A surface that mixes oily side chains, charged groups and exposed backbone asks a binder to cover the first without leaving the others short of polar partners. The site considered here, on a PepSY domain-containing protein from an unclassified Marinobacterium, posed that problem across helices and a neighbouring strand. The binder was a nanobody, numbered sequentially rather than by an antibody scheme. All structures and binding outcomes were computed, with no affinity measurements behind them.

Target sequence: MPSNAGENLSQREARELLESGHILSLSELHGRHAETFTGKILDLELERKDGKLIYEFEVLGSDGEVREYYIDAASGELLEEKLED

Starting nanobody: QVQLQESGGGLVQAGGSLRLSCAASGRTSSIEVMGWFRQAPGKEREFVAAILLVFGSTYDADSVKGRFAISRDNAKNTVYLQMNSLKPEDTAVYYCAAMSIVGIKFDSRDYEYWGQGTQVTVSS

The predicted pose of the binder on its target:
């Protein structure tokens, strides 16, 4: 069964998307967003949302603040950055 | 297919140390998280530690925090579990596990690939 819109993907779905090149690997994202990923990654999810595949990162920065980053998994484009309240 | 092979288990006195290794082979390019679980007799398999292979961030269960450290050597497709200050309650079969990223998971049911396990026995 395909995953529902706005929900997490299965392991099999994620692997297939990576192997087909439909989504970028974590290595590719790390290379494109090196300045974003200078802190500790507290959490990371791949989800389908509003017809898009999204990597959501939660990062603890050196300033002690936690930020959420939403990245288009297919294009690698940073879509949103926000401080966690 | 991905194969995981653990090594480094054995018998050690309380207070001692062991280092476990887990070598991944096969089609490892989609593996983004590796970790360790353990299972003592009569108990459920419990999370011990995990690492994001690309980013290097690590996650430890509270019961082992400060005593165990997971690390990786991506050139060898291998992760390690350095186990210090061992206690008899650490006695278990230790399993290496791996998955593609859908999230950082601490539930064994989310991990796709498993090793056969290595016994760690801590005597008092």
């Amino acid at each position: 069964m395909p995953s529902n819109a706005g929900e997490n993907l299965s392991q099999r779905e994620a692997r297939e998307l990576l192997e087909s090149g439909h989504i970028l690997s974590l290595s590719e994202l790390h290379g494109r967003h090196a300045e974003t990923f200078t802190g500790k990654i507290l959490d990371l999810e791949l989800e389908r949302k509003d017809g898009k595949l999204i990597y959501e990162f939660e990062v603890l920065g050196s300033d002690g603040e936690v930020r959420e980053y939403y990245i288009d998994a297919a294009s690698g484009e940073l879509l949103e950055e926000k401080l966690e309240d | 297919q991905v194969q995981l092979q653990e090594s480094g288990g054995g018998l050690v006195q309380a207070g001692g140390s062991l280092r476990l290794s887990c070598a991944a082979s096969g089609r490892t390019s989609s593996i983004e998280v590796m970790g360790w679980f353990r299972q003592a007799p009569g108990k459920e398999r419990e999370f011990v530690a995990a690492i994001l292979l690309v980013f290097g961030s690590t996650y430890d269960a509270d019961s082992v925090k400060g005593r165990f450290a997971i690390s990786r050597d991506n050139a060898k497709n291998t992760v390690y579990l350095q186990m210090n200050s061992l206690k008899p309650e650490d006695t278990a079969v230790y399993y290496c596990a791996a998955m593609s990223i859908v999230g950082i998971k601490f539930d064994s049911r989310d991990y796709e690939y498993w090793g056969q396990g290595t016994q760690v026995t801590v005597s008092s």

Initially, the nanobody's CDR2 lay against target L26, H30, F37, I41 and F57. Its CDR3 made backbone hydrogen bonds with target L44 and L46 and reached the helix bearing Q11 and R15. Each round mutated the baseline, the best design up to that point.

The first round tried I104→W in CDR3, which the prediction placed below the baseline. The isoleucine had rested on target D43 and L44 and paired its backbone with L44. Tryptophan lost that pairing and only grazed D43 and E45, while binder I101 left target L26 and L44. The indole was probably too bulky to lie along the strand.

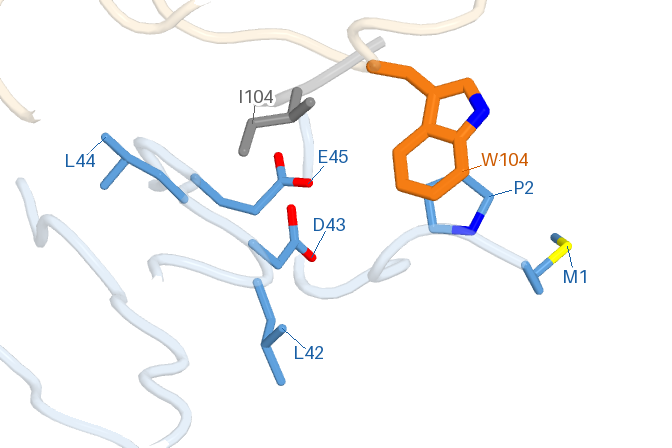
I104→W near target D43, L44 and E45, with the old side chain gray, the new one orange and target residues blue. In every panel, a dashed line is a polar contact in that particular model; the text goes by what most predictions agree on, which may be fewer bonds.

The F55→G/I104→N variant was predicted to bind far worse than the baseline. In CDR2, F55 had touched target L26, H30, F37, I41 and F57, whereas glycine merely brushed H30. N104 found no lasting partner, and the backbone bond to target L44 disappeared. Both mutations removed nonpolar surface, and their costs could not be separated.

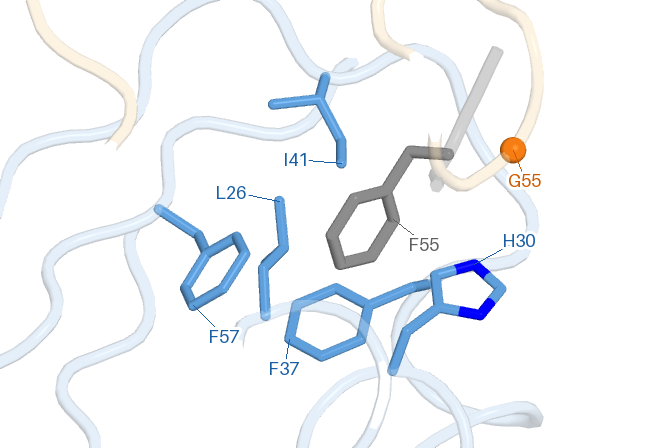
F55→G amid target L26, H30, F37, I41 and F57.

Relative to the baseline, F55→L/K105→H weakened the modelled interaction. Leucine kept target H30, F37 and I41 but missed L26 and F57, suggesting that an aliphatic group filled this hollow less completely than the ring. In CDR3, H105 gave up the lysine's faint touch on target N8, and binder V102 lost its backbone bond to target L46, so either mutation could have contributed.

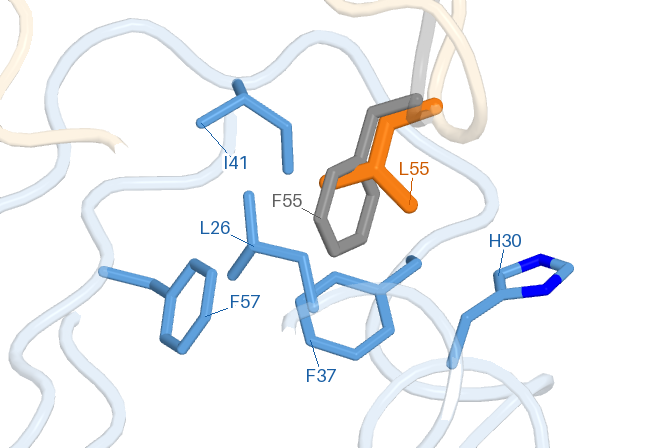
F55→L beside target L26, H30, F37, I41 and F57.

Next came L52→P/S100→P, with much weaker predicted binding. In CDR2, P52 lost the leucine's contact with target I41. In CDR3, P100 leaned on target Q11 and R15 but lacked the serine's backbone hydrogen bond to Q11. Proline has no amide hydrogen and restricts the chain, which may have hurt either loop.

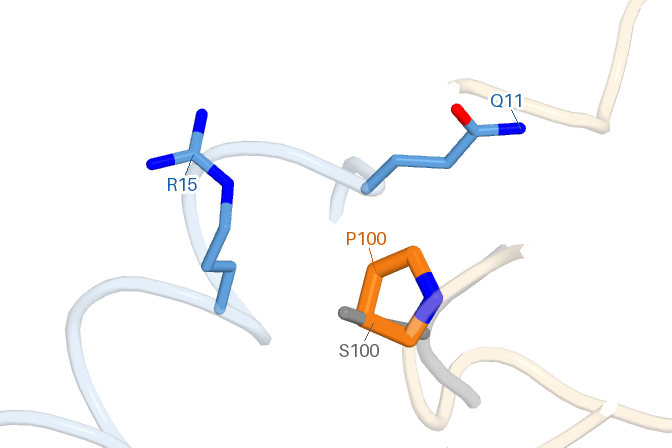
S100→P with target Q11 and R15.

The calculation put V54→F/G103→W/D110→Y far below the baseline. In CDR2, F54 kept target S27 and hydrogen-bonded to H30 through its backbone, but left L26. In CDR3, W103 met target Q11 and A14, where glycine had skimmed L44 and E45, and Y110 gained a backbone bond to Q11. The whole pose shifted, parting binder M99 and S100 from Q11. The added rings apparently could not all fit the original arrangement.

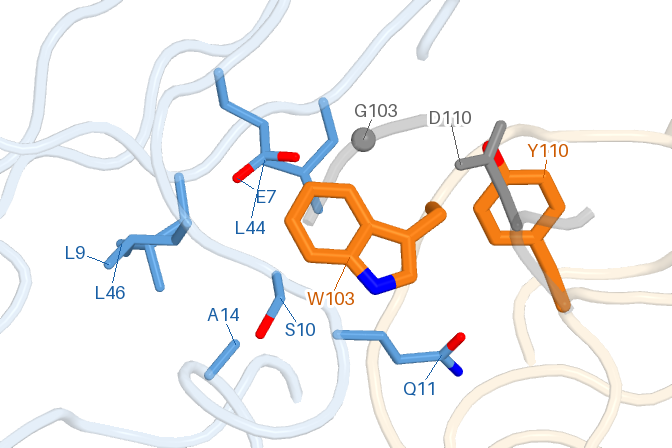
G103→W and D110→Y among target L9, S10, Q11, A14, L44 and L46.

According to the prediction, V102→A in CDR3 bound better, and it became the baseline. Alanine retained the valine's contact with target Q11 and its backbone pairing with L46, and added a backbone hydrogen bond to Q11. Binder E112 also settled against Q11. Removing the branch plausibly let the loop sit closer to the helix.

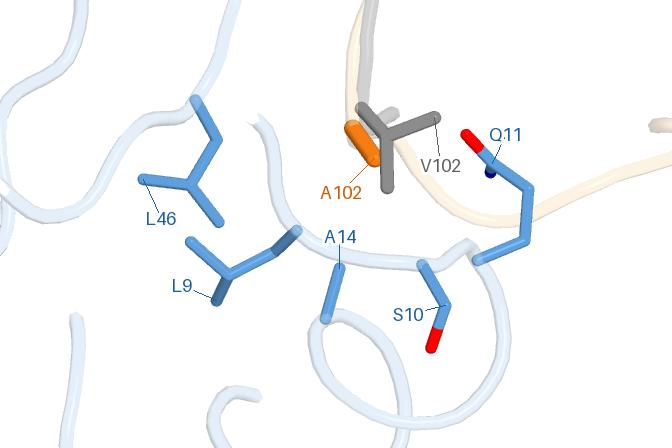
V102→A near target L9, S10, Q11, A14 and L46.

With M99→G/I104→L, both in CDR3, the computed interaction grew stronger, and the pair was carried forward. G99 largely gave up the methionine's contact with target Q11, and L104 kept the backbone bond to L44 with less side-chain packing. Meanwhile binder S100 gained target A14, and binder A102 gained L9 and S10. The benefit may have come from reseating the loop, though neither mutation was tested alone.

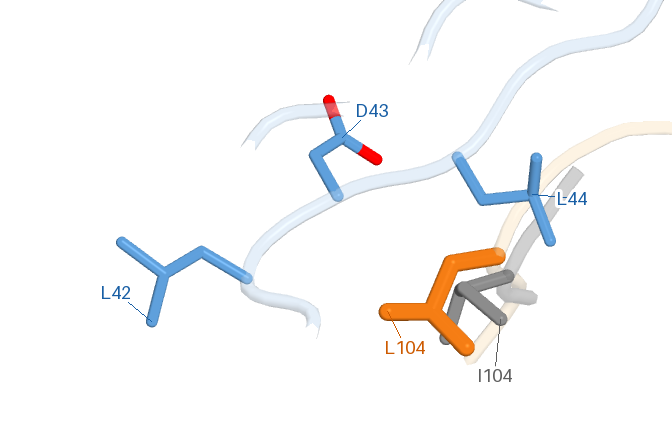
I104→L along target L42, D43 and L44.

The following round evaluated V33→I/S100→A/I101→V, which was predicted to bind more strongly and became the baseline. The contacts offered little explanation. Position 33, in CDR1, stayed marginal to target Q11. A100 kept the serine's backbone bond to Q11 and its packing on A14 and R15, while V101 still lay on target L26 and L44. A methyl group may have suited the approach to A14 better than a hydroxyl, but the gain belonged to the set.

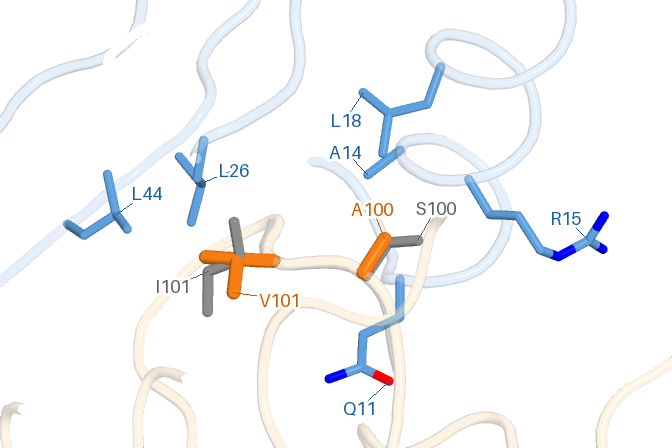
S100→A and I101→V with target Q11, A14, R15, L18, L26 and L44.

In the model, E112→D in CDR3 fell below the baseline. Glutamate had formed a salt bridge with target R15, packed on R12 and R15, and bonded to Q11 through its backbone. Aspartate bridged both arginines but lost the Q11 bond, and binder Y113 lost its hydrogen bond to R15. The shorter side chain seemed to satisfy the charges at the expense of the surrounding geometry.

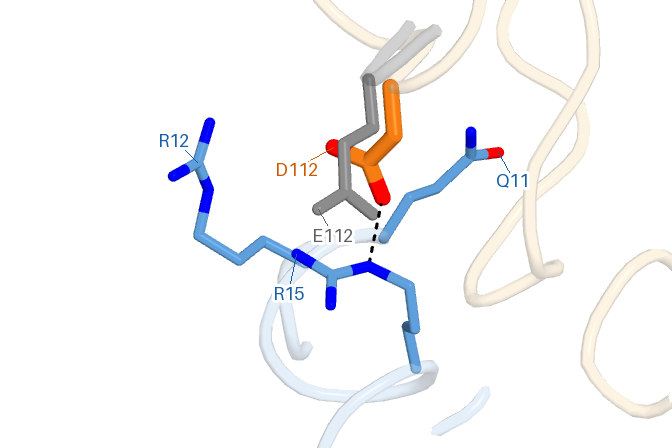
E112→D facing target Q11, R12 and R15.

The double reversion A100→S/A102→V was expected to bind worse than the baseline. The backbone bonds to target Q11 and L46 survived, but S100 no longer packed on A14 and R15, and V102 kept L9 while losing S10. This supported a preference for small nonpolar side chains here, without apportioning it between the positions.

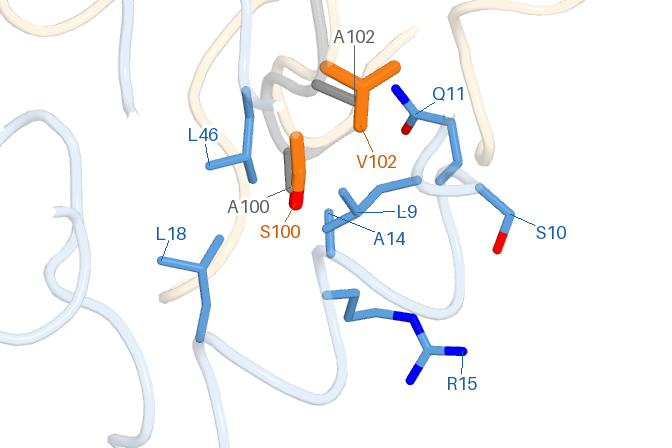
A100→S and A102→V near target L9, S10, Q11, A14, R15 and L46.

Compared with the baseline, I33→Y made the predicted interaction weaker. Both residues lay at the fringe of target Q11, so direct contacts did not explain the result. Binder Y111 lost its hold on Q11, perhaps because the new ring disturbed CDR3.

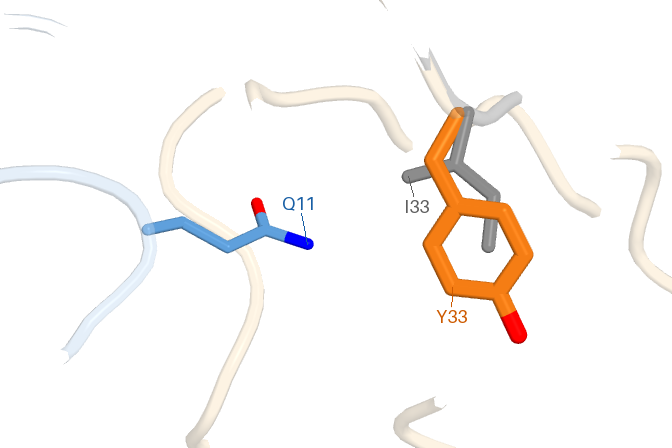
I33→Y near target Q11.

A100→Q came next, and its computed binding was weaker. Glutamine still touched target R15 but lost the alanine's contact with A14 and its backbone bond to Q11. Binder Y111 and E112 also let go of Q11. A long polar side chain probably found too little room against the helix.

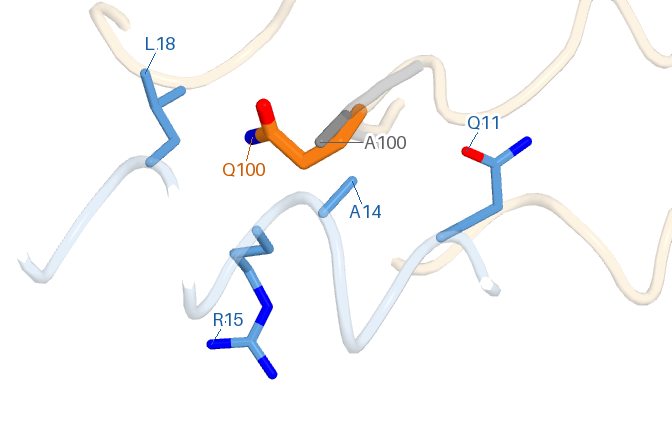
A100→Q beside target Q11, A14, R15 and L18.

The prediction placed V54→A about level with the baseline, which was retained. Valine had touched target S27 and H30, and alanine touched L26 and S27. Exchanging one neighbour for another suggested that this CDR2 position did not depend on the valine's branch.

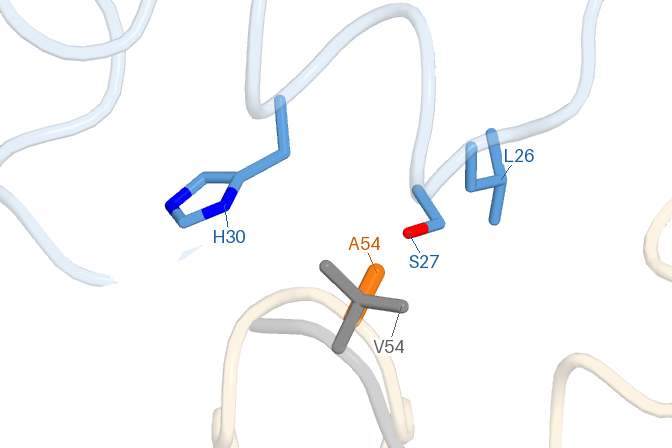
V54→A with target L26, S27 and H30.

By the same calculation, D110→Q bound worse than the baseline. Aspartate had scarcely reached target Q11, and glutamine gained a backbone hydrogen bond to it. However, binder T58 lost its backbone bond to target K40, and binder A100 and A102 lost R15 and L9, respectively. These losses presumably outweighed the new bond and some added CDR2 packing.

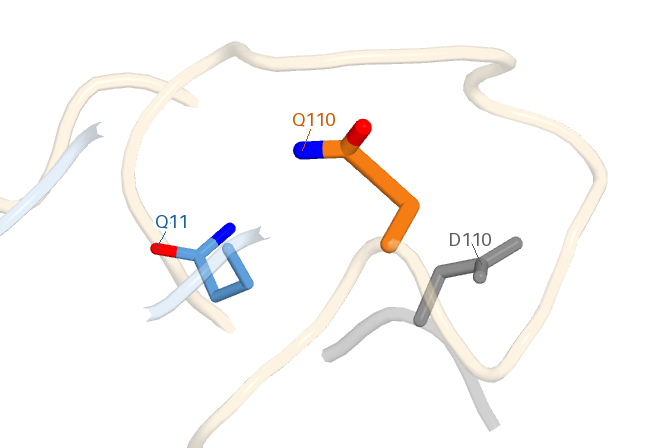
D110→Q near target Q11.

S57→H in CDR2 left the modelled interaction neither appreciably stronger nor weaker, and the baseline stood. Histidine preserved the serine's hydrogen bond to the backbone of target I41 and added packing on K40 and I41. Binder F55 lost target F57, which may have cancelled the gain.

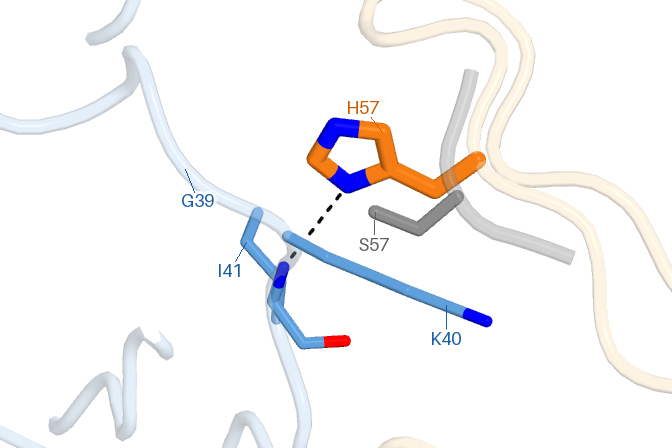
S57→H alongside target G39, K40 and I41.

Another round combined Y59→R/L104→S, and the variant was predicted to bind more weakly. In CDR2, R59 bonded to the backbone of target L42, where tyrosine had bonded to I41, and binder T58 lost K40. S104 gave up the leucine's packing on target D43 and its backbone pairing with L44. A new salt bridge from binder K105 to D43 apparently did not make up for this loosening along the strand.

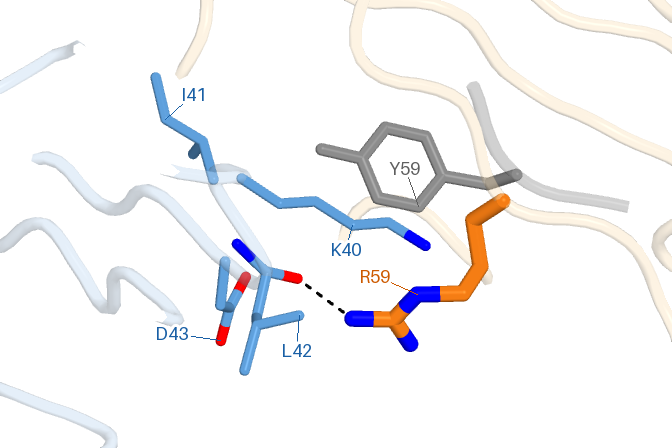
Y59→R by target K40, I41, L42 and D43.

Evaluation of E112→A put its predicted binding below the baseline. Alanine could form no salt bridge and barely reached target Q11 and R15. The hydrogen bonds from binder A100 to Q11 and from binder Y113 to R15 also vanished. As with aspartate, the damage spread, implying that glutamate helped to organise its neighbours.

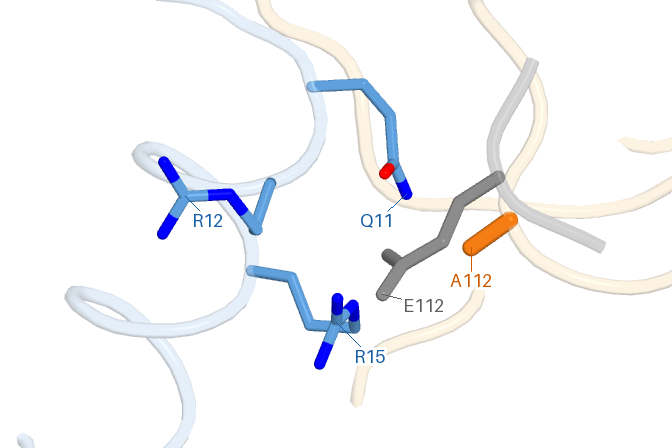
E112→A opposite target Q11, R12 and R15.

The F55→R/E112→S variant was computed to bind far worse than the baseline. Arginine packed on target H30, F37 and I41 and hydrogen-bonded to H30 and the backbone of F37 and G39, but did not reach L26 or F57. S112 kept the backbone bond to target Q11 and lost the R15 salt bridge. Both a charge in the nonpolar hollow and the missing carboxylate were plausible causes.

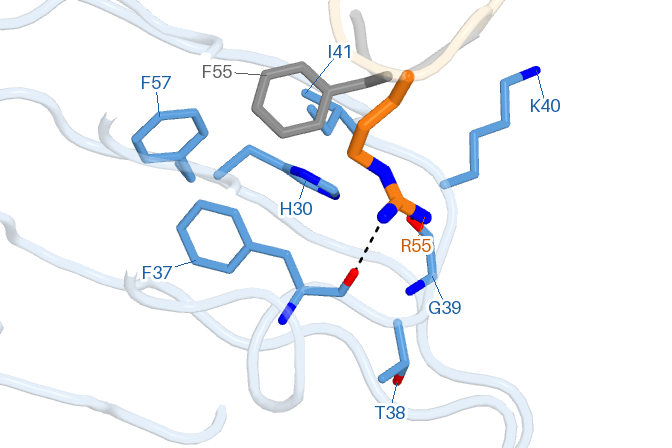
F55→R among target H30, F37, G39, I41 and F57.

The best design overall was the baseline set in the eighth round, carrying V33→I/M99→G/S100→A/I101→V/V102→A/I104→L. It was predicted to bind far better than the starting nanobody, with a confidently modelled interface.

Final nanobody: QVQLQESGGGLVQAGGSLRLSCAASGRTSSIEIMGWFRQAPGKEREFVAAILLVFGSTYDADSVKGRFAISRDNAKNTVYLQMNSLKPEDTAVYYCAAGAVAGLKFDSRDYEYWGQGTQVTVSS

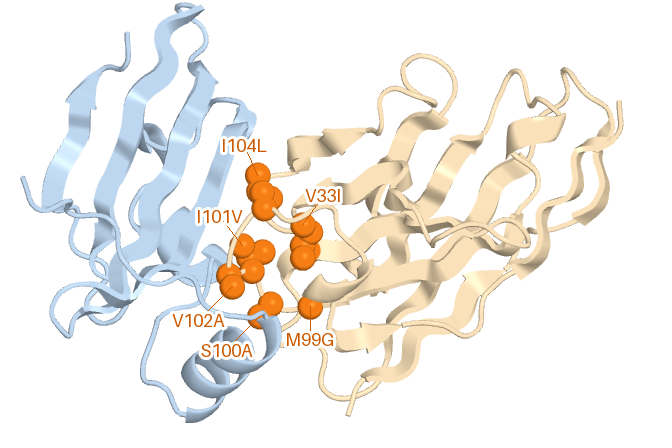
The whole final complex, with the target pale blue, the binder pale orange and side chains that differ from the start as orange spheres.

Taken together, the predictions favored phenylalanine at binder position 55, in the hollow formed by target L26, H30, F37, I41 and F57, although its replacements were never tested alone. Along the target strand, they favored preserving the hydrogen bonds from binder positions 57–59 to K40 and I41, from 102 to L46 and from 104 to L44. Medium aliphatic side chains served at 52, 101 and 104. Against the helix, the preference was for alanine at 100 and 102, and for glutamate at 112, whose charge and length appeared to suit target R15. Alanine at 54 and histidine at 57 were tolerated.

The predictions disfavored large rings at 33 and 104, and glutamine at 100 or 110. Designs with prolines at 52 and 100, small polar residues at 104, or several new aromatic residues at once also fared poorly. On this target, they favored a compact CDR3 that kept its backbone bonds over extra polar contacts gained by unsettling it.